The target is Tai4, a type VI secretion system amidase immunity protein from Burkholderiales, with the sequence MRKIGIAVICATFVTSAYADGRPSQSAENTHPLQRFSQRTLLKNWALSACLARIATSPADRADARATAGAYFEFGKQPIESYDAIRTLIGKFVARKYGSKPEIGETPTELNTMKCIDLFYSKELDQLVRKQPRVN

The starting design is a 93-residue minibinder with the sequence MIEEIVEKLKKYLKGFSKEIIREAAEAIKEYLGEEEGEEILELIIEFLESGKDNSKLSREAYRVILEVEEEEDDPEIAEALEALRKEVVKRSQ

In silico complex, binder last:
Amino acid sequence: MRKIGIAVICATFVTSAYADGRPSQSAENTHPLQRFSQRTLLKNWALSACLARIATSPADRADARATAGAYFEFGKQPIESYDAIRTLIGKFVARKYGSKPEIGETPTELNTMKCIDLFYSKELDQLVRKQPRVN
Amino acid sequence: MIEEIVEKLKKYLKGFSKEIIREAAEAIKEYLGEEEGEEILELIIEFLESGKDNSKLSREAYRVILEVEEEEDDPEIAEALEALRKEVVKRSQ
């Protein structure tokens, strides 16, 4: 069964991760992401989701979505927090950062910088700090 | 059956035609595969109707809808998926 583009890759990644789990080995080791604070997981999700949004190649988008999926999997915050961050991502991505390209150049909007600015923004920090449960 | 799912989703997606809702549901099924897609759609409907929130259920539904929405090239179908995502968030509050 094949699915088109990023959707197939993202579904396969999640399925493979769970299917390839080794109960005895997993029981002996804590997954590295379980050591991150809930705030770090949420901020890393925000960055990864932003990178997925700006990606122009299917491979980069799939990687960013799989990365966001991993941070989401270990997160415990209510989905309304993720939805608020998604709205914030949209605002940052909508910004205009581009300069006029030189003749023969592809226009460059500096979309990666938008995601970096999101990551360090006060708006994201405030959304992350409002979490009712850090537990 | 997809038509039964569409009828139930129409209650929450009143601004969209049944055709667009069907295409949104089909996009989810294409993303996850037929069986898993129907399962998640039924769980979404159960969550929206009952409000019973296993936090894992609403979180999984949110993730899937968002990922499908971001893959969707047709803006009208993407808007229906966005509306569905917003309904899940609203119900989870």

The site is largely helical. On the target, F72, I79 and Y82 form a hydrophobic patch beside a loop running from G75 to P78. Nearby are the acidic E80 and D83, and beyond them W45 and the basic R53, R65 and R86. The binder meets this surface with its fourth and fifth helices. All structures and outcomes described here are computational predictions, not experimental measurements. Each mutant is built on the incumbent, the best design so far, and is compared with it.

The first swap is R59→L, in binder helix 4. The arginine lies against target F72, I79 and Y82 and hydrogen-bonds to Y82 and to the backbone of F72, G75 and Q77. The mutant scores below the starting design, which remains the incumbent. Leucine keeps the hydrophobic contacts, but its side chain has no hydrogen-bond donor, and the lost polar contacts probably explain the drop.

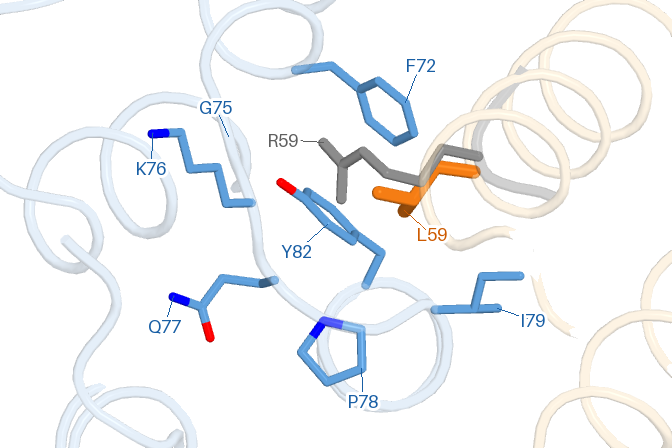
R59→L beside target F72, G75 to I79 and Y82, with the old side chain gray, the new one orange and target residues blue. The close-ups each come from a single predicted structure, whose polar contacts are dashed; the description keeps to bonds found in a majority of the models.

L66→F/E69→W changes two helix 4 residues facing target R86: the leucine rests against it and the glutamate forms a salt bridge with it. The pair is predicted to be severely damaging. The phenylalanine reaches target W45 and the tryptophan meets R53, and both touch R86, yet binder E70 also loses its salt bridge to R86. The added packing may not repay the lost charge pairing, though the two swaps cannot be judged separately here.

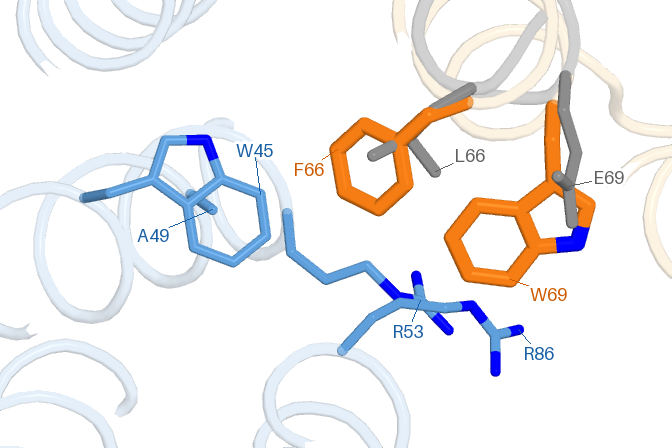
L66→F/E69→W with target W45, A49, R53 and R86.

E30→D shortens an acidic side chain in binder helix 2 that only grazes target I4. The mutant scores level with the incumbent and is not kept. The pose shifts and the aspartate makes no lasting contact with the target, which suggests that this position contributes little.

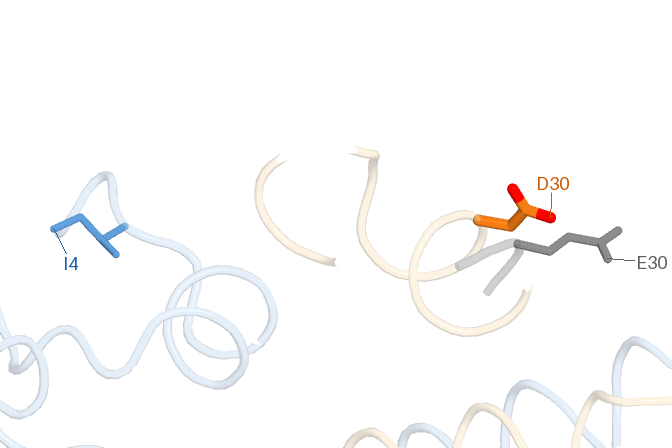
E30→D with target I4.

E69→L replaces only the glutamate paired with target R86. This is expected to hurt binding badly. Leucine hardly reaches the arginine, the pose moves, and the salt bridge from binder K86 to target D83 disappears. Binder E82 pairs with R86 instead, apparently without making up the loss. The likely lesson is that position 69 needs its negative charge.

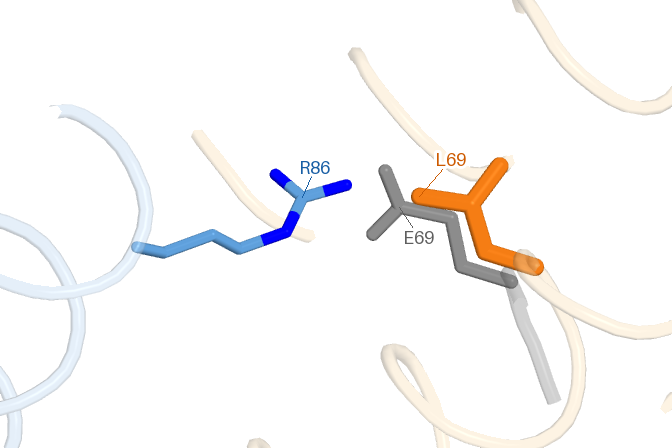
E69→L with target R86.

L66→Y puts a phenol in place of the leucine resting on target R86. The swap is computed to be favorable, and this mutant becomes the incumbent. Tyrosine touches both R86 and target W45, while binder E70 trades its salt bridge with target R65 for one with R53. An aromatic ring plausibly suits a spot between an indole and an arginine. Phenylalanine reached the same residues earlier, but the accompanying E69→W may have masked any benefit.

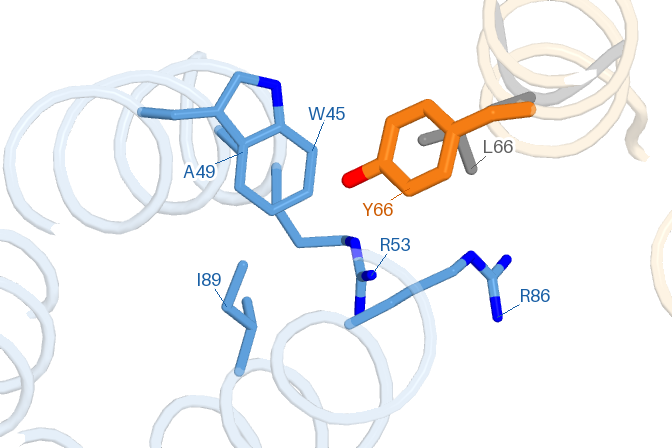
L66→Y with target W45, A49, R53, R86 and I89.

S58→Q/R59→P alters neighbors in helix 4: a serine that brushes target I79, and the arginine bonded to the backbone of target F72, G75 and Q77. The mutant scores far below the incumbent. Glutamine finds no stable partner, and proline touches only F72. Losing the arginine's network is a likely cause, and proline may also strain the helix, but the glutamine's share is unknown.

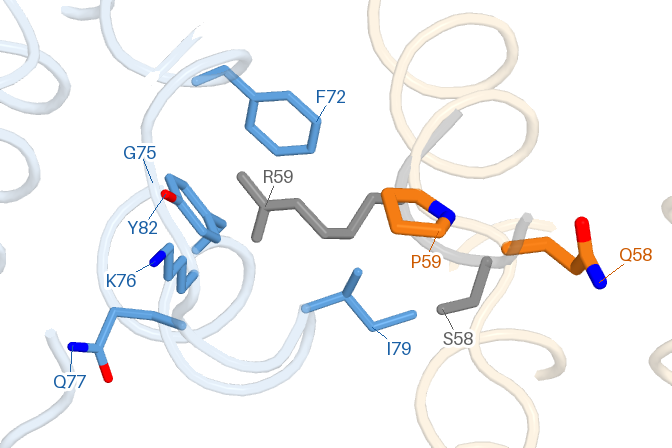
S58→Q/R59→P with target F72, G75, K76, Q77, I79 and Y82.

R59→L/E69→W replaces both the arginine at the target loop and the glutamate paired with target R86. The combination is predicted to diminish binding sharply. The complex cannot be modelled reliably, so no new contacts can be assigned. Removing polar anchors at separate parts of the site may leave too little to orient helix 4.

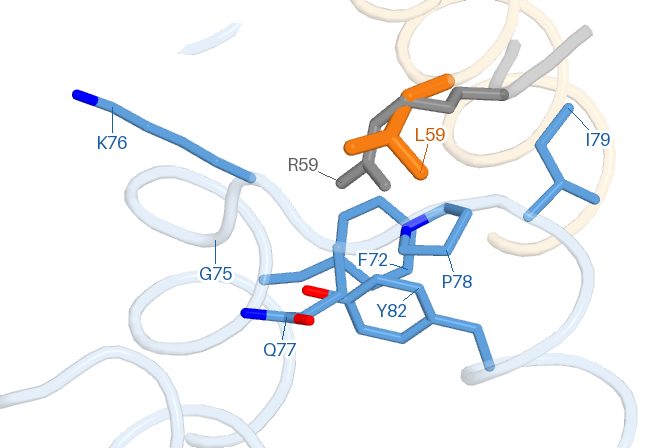
The R59→L swap of this mutant, with target F72, G75 to I79 and Y82.

V88→W enlarges a helix 5 residue that makes only glancing contact with target I79. It is computed to be unfavorable. Tryptophan engages I79 no better than valine does, while binder R59 loses its hydrogen bond to target Y82 and binder Y62 no longer rests on that ring. The bulk seems to disturb its neighbors without adding useful surface.

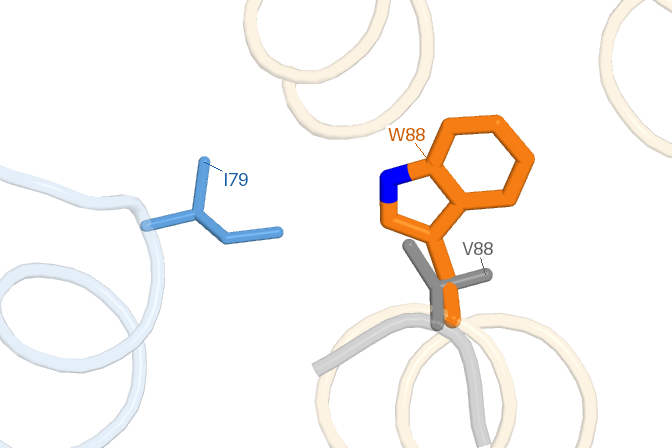
V88→W with target I79.

Y62→F/E69→K changes two more helix 4 side chains. The tyrosine sits among target F72, I79, Y82 and D83 and hydrogen-bonds to the side chain and backbone of D83, while the glutamate pairs with target R86. The result is predicted to be highly damaging. No dependable binding geometry emerges. A lysine facing R86 would turn attraction into repulsion, which fits the result of E69→L, but this mutant cannot reveal what the tyrosine's hydroxyl is worth.

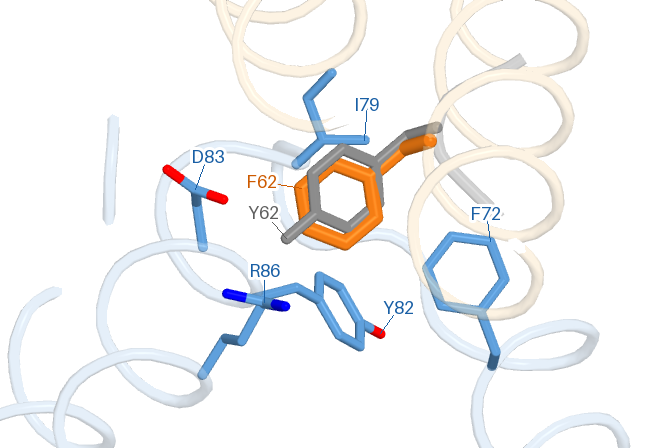
Y62→F, with the mutant laid onto the earlier design's pose, beside target F72, I79, Y82, D83 and R86.

S92→K lengthens a small helix 5 residue that sits against target I79. The swap is expected to hurt. Lysine still touches I79 but forms no salt bridge with nearby target E80. The pose shifts, and binder R59 again loses its hydrogen bond to target Y82. A long, charged side chain may fit this close contact less well than serine.

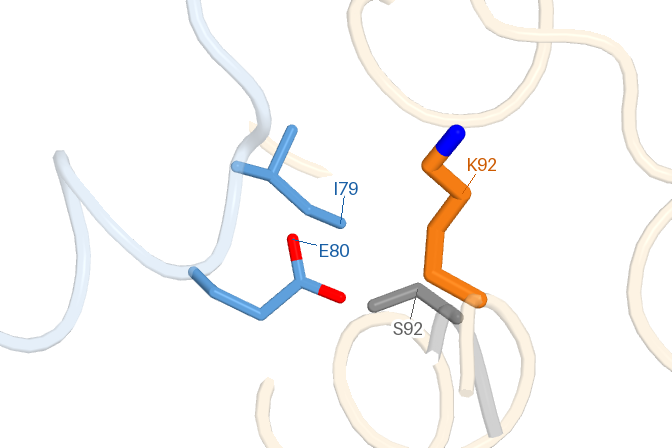
S92→K with target I79 and E80.

R59→K substitutes another cation for the arginine that spans the target's hydrophobic patch and loop backbone. It is predicted to be tolerated, with no clear gain, so the incumbent stands. In a shifted pose, lysine hydrogen-bonds to the backbone of target F72 and G75 and lies against F72 and I79, giving up Q77 and Y82. Set beside leucine, this suggests that the essential feature is a long side chain ending in a positively charged donor.

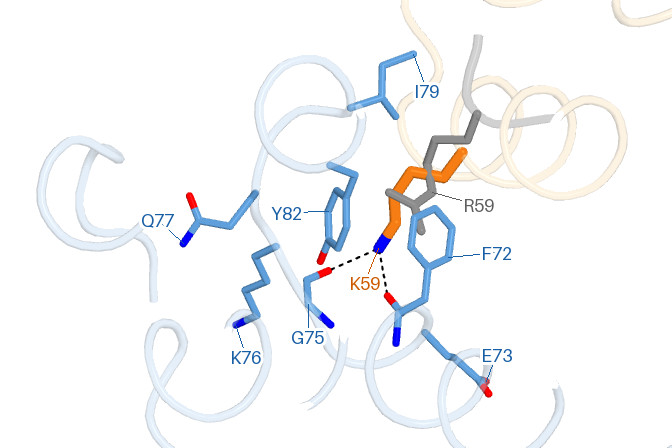
R59→K with target F72, E73, G75, K76, Q77, I79 and Y82.

I40→S/Y62→F combines a swap in helix 3, where the isoleucine has no persistent target contact, with removal of the hydroxyl that bonds to target D83. The mutant scores above the incumbent and replaces it, so both swaps are carried forward. Serine also stays clear of the target, and phenylalanine keeps the packing against F72, I79, Y82 and D83. The hydrogen bonds to D83 thus appear dispensable, which points to E69→K as the problem in the earlier pair. The contacts do not explain the gain, and neither swap can claim it alone.

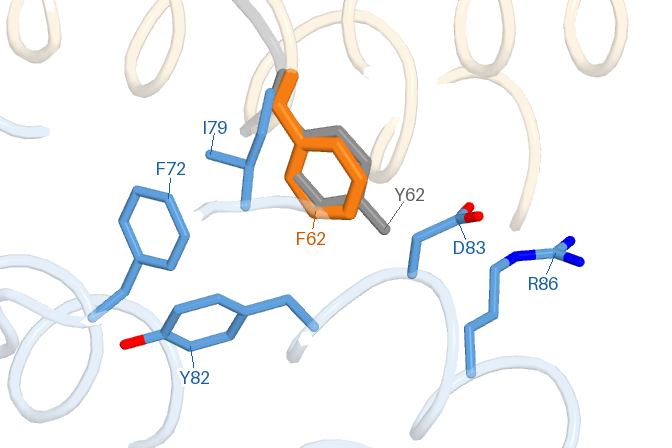
The Y62→F swap of this mutant, with target F72, I79, Y82, D83 and R86.

S55→F changes a helix 4 serine that has no regular contact with the target. This is predicted to boost binding, and the mutant becomes the incumbent. The ring settles against target K76, Q77 and P78, and binder R59 gains packing against G75, although binder E71 loses a salt bridge to target R61. The benefit probably comes from covering more of the loop, whose proline ring and side-chain methylenes offer nonpolar surface.

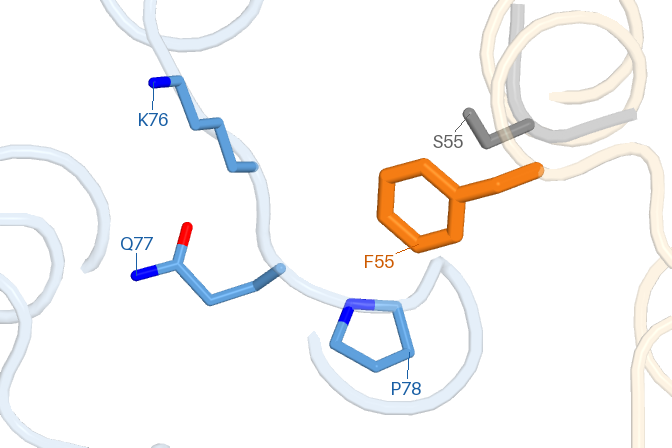
S55→F with target K76, Q77 and P78.

E70→D shortens a helix 4 glutamate that forms salt bridges with target R53 and R86 and has a backbone hydrogen bond with R65. The swap is computed to be unfavorable and is dropped. Aspartate holds on to R86 alone, and a new hydrogen bond between binder Y66 and target W45 does not compensate. Since the charge is unchanged, reach is the likely issue.

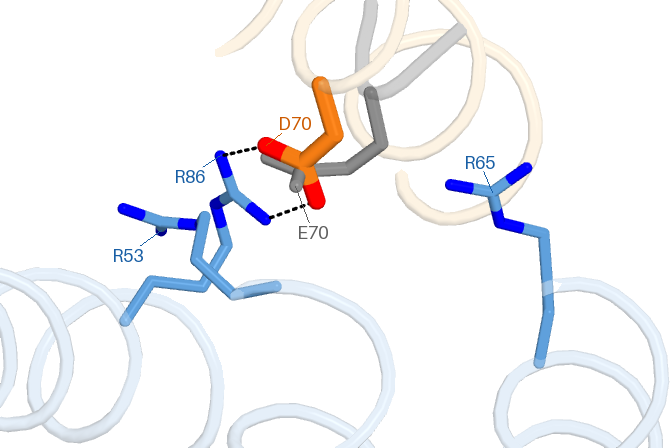
E70→D with target R53, R65 and R86.

E70→Q keeps the length of that same glutamate, set among target R53, R65 and R86, but neutralizes it. This mutant scores far below the incumbent. Glutamine merely skims target A49, A52 and R53, and the salt bridges are gone. Taken with aspartate, the result implies that charge matters most here and length comes second.

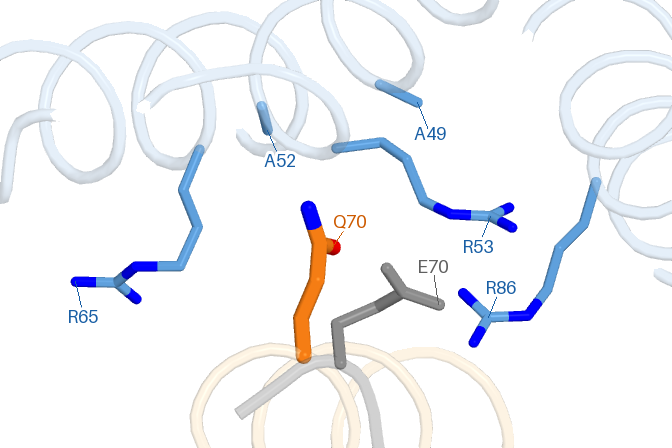
E70→Q with target A49, A52, R53, R65 and R86.

R59→S places a short polar residue where arginine now lies against target F72, G75, I79 and Y82 and hydrogen-bonds to the loop backbone. It is expected to hurt binding greatly. Serine touches only F72. It seems too short to supply either the packing that leucine retained or the backbone hydrogen bonds that lysine retained.

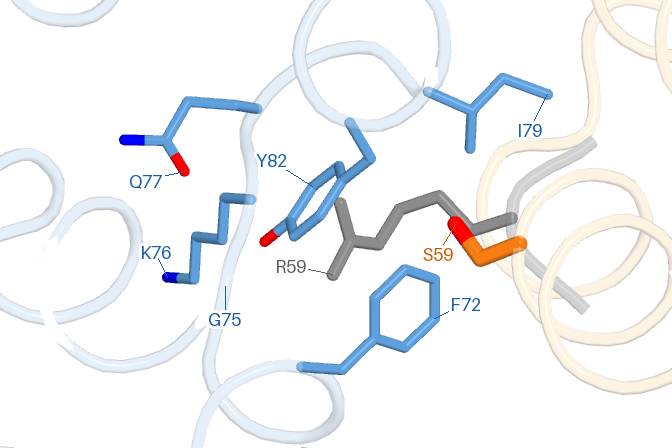
R59→S with target F72, G75, K76, Q77, I79 and Y82.

E71→Y replaces a helix 4 glutamate that both rests against target R65 and forms a salt bridge with it. The swap is predicted to be strongly damaging. Tyrosine preserves the packing but cannot pair with the charge. As at positions 69 and 70, the target's arginine appears to need a carboxylate.

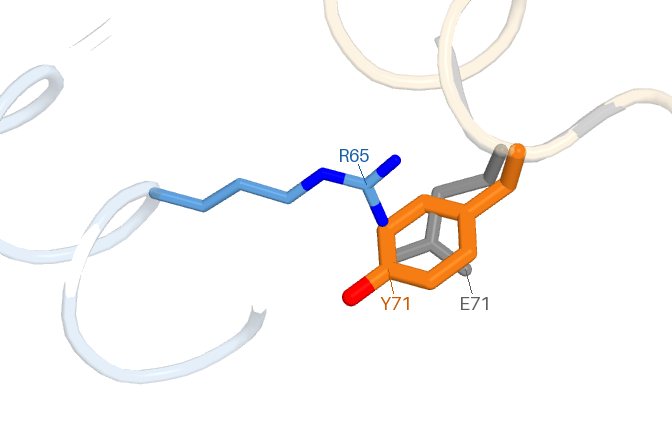
E71→Y with target R65.

The best design overall carries I40→S/S55→F/Y62→F/L66→Y. It scores far above the starting design, and its interface is predicted with confidence. Its sequence is MIEEIVEKLKKYLKGFSKEIIREAAEAIKEYLGEEEGEESLELIIEFLESGKDNFKLSREAFRVIYEVEEEEDDPEIAEALEALRKEVVKRSQ

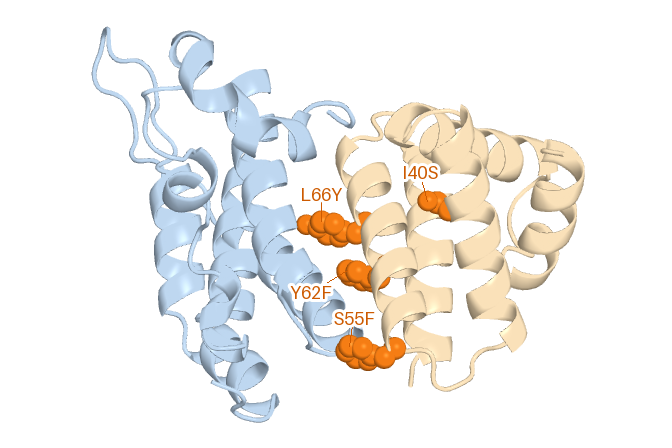
The final complex, with the target pale blue, the binder pale orange and side chains that differ from the start shown as orange spheres.

The predictions favor a binder whose fourth helix offers distinct chemistry to each part of this target. At the target loop, position 59 should be arginine or lysine, long enough to cross the hydrophobic patch and donate hydrogen bonds to the backbone. Aromatic rings suit position 55 against target K76 to P78, position 62 among F72, I79, Y82 and D83, and position 66 between W45 and R86. The ring at 62 appears not to need a hydroxyl. Facing target R53, R65 and R86, positions 69, 70 and 71 are best kept as glutamates. Helix 5 adds salt bridges from binder R85 and K86 to target D83 and packing from binder V89, though none of these was varied.

The predictions argue against neutralizing or reversing the acidic cluster, shortening the glutamate at 70, putting a short or purely hydrophobic residue at 59, and crowding target I79 with larger side chains at 88 or 92. Added bulk is favored where it reaches uncovered target surface and leaves the charged anchors in place.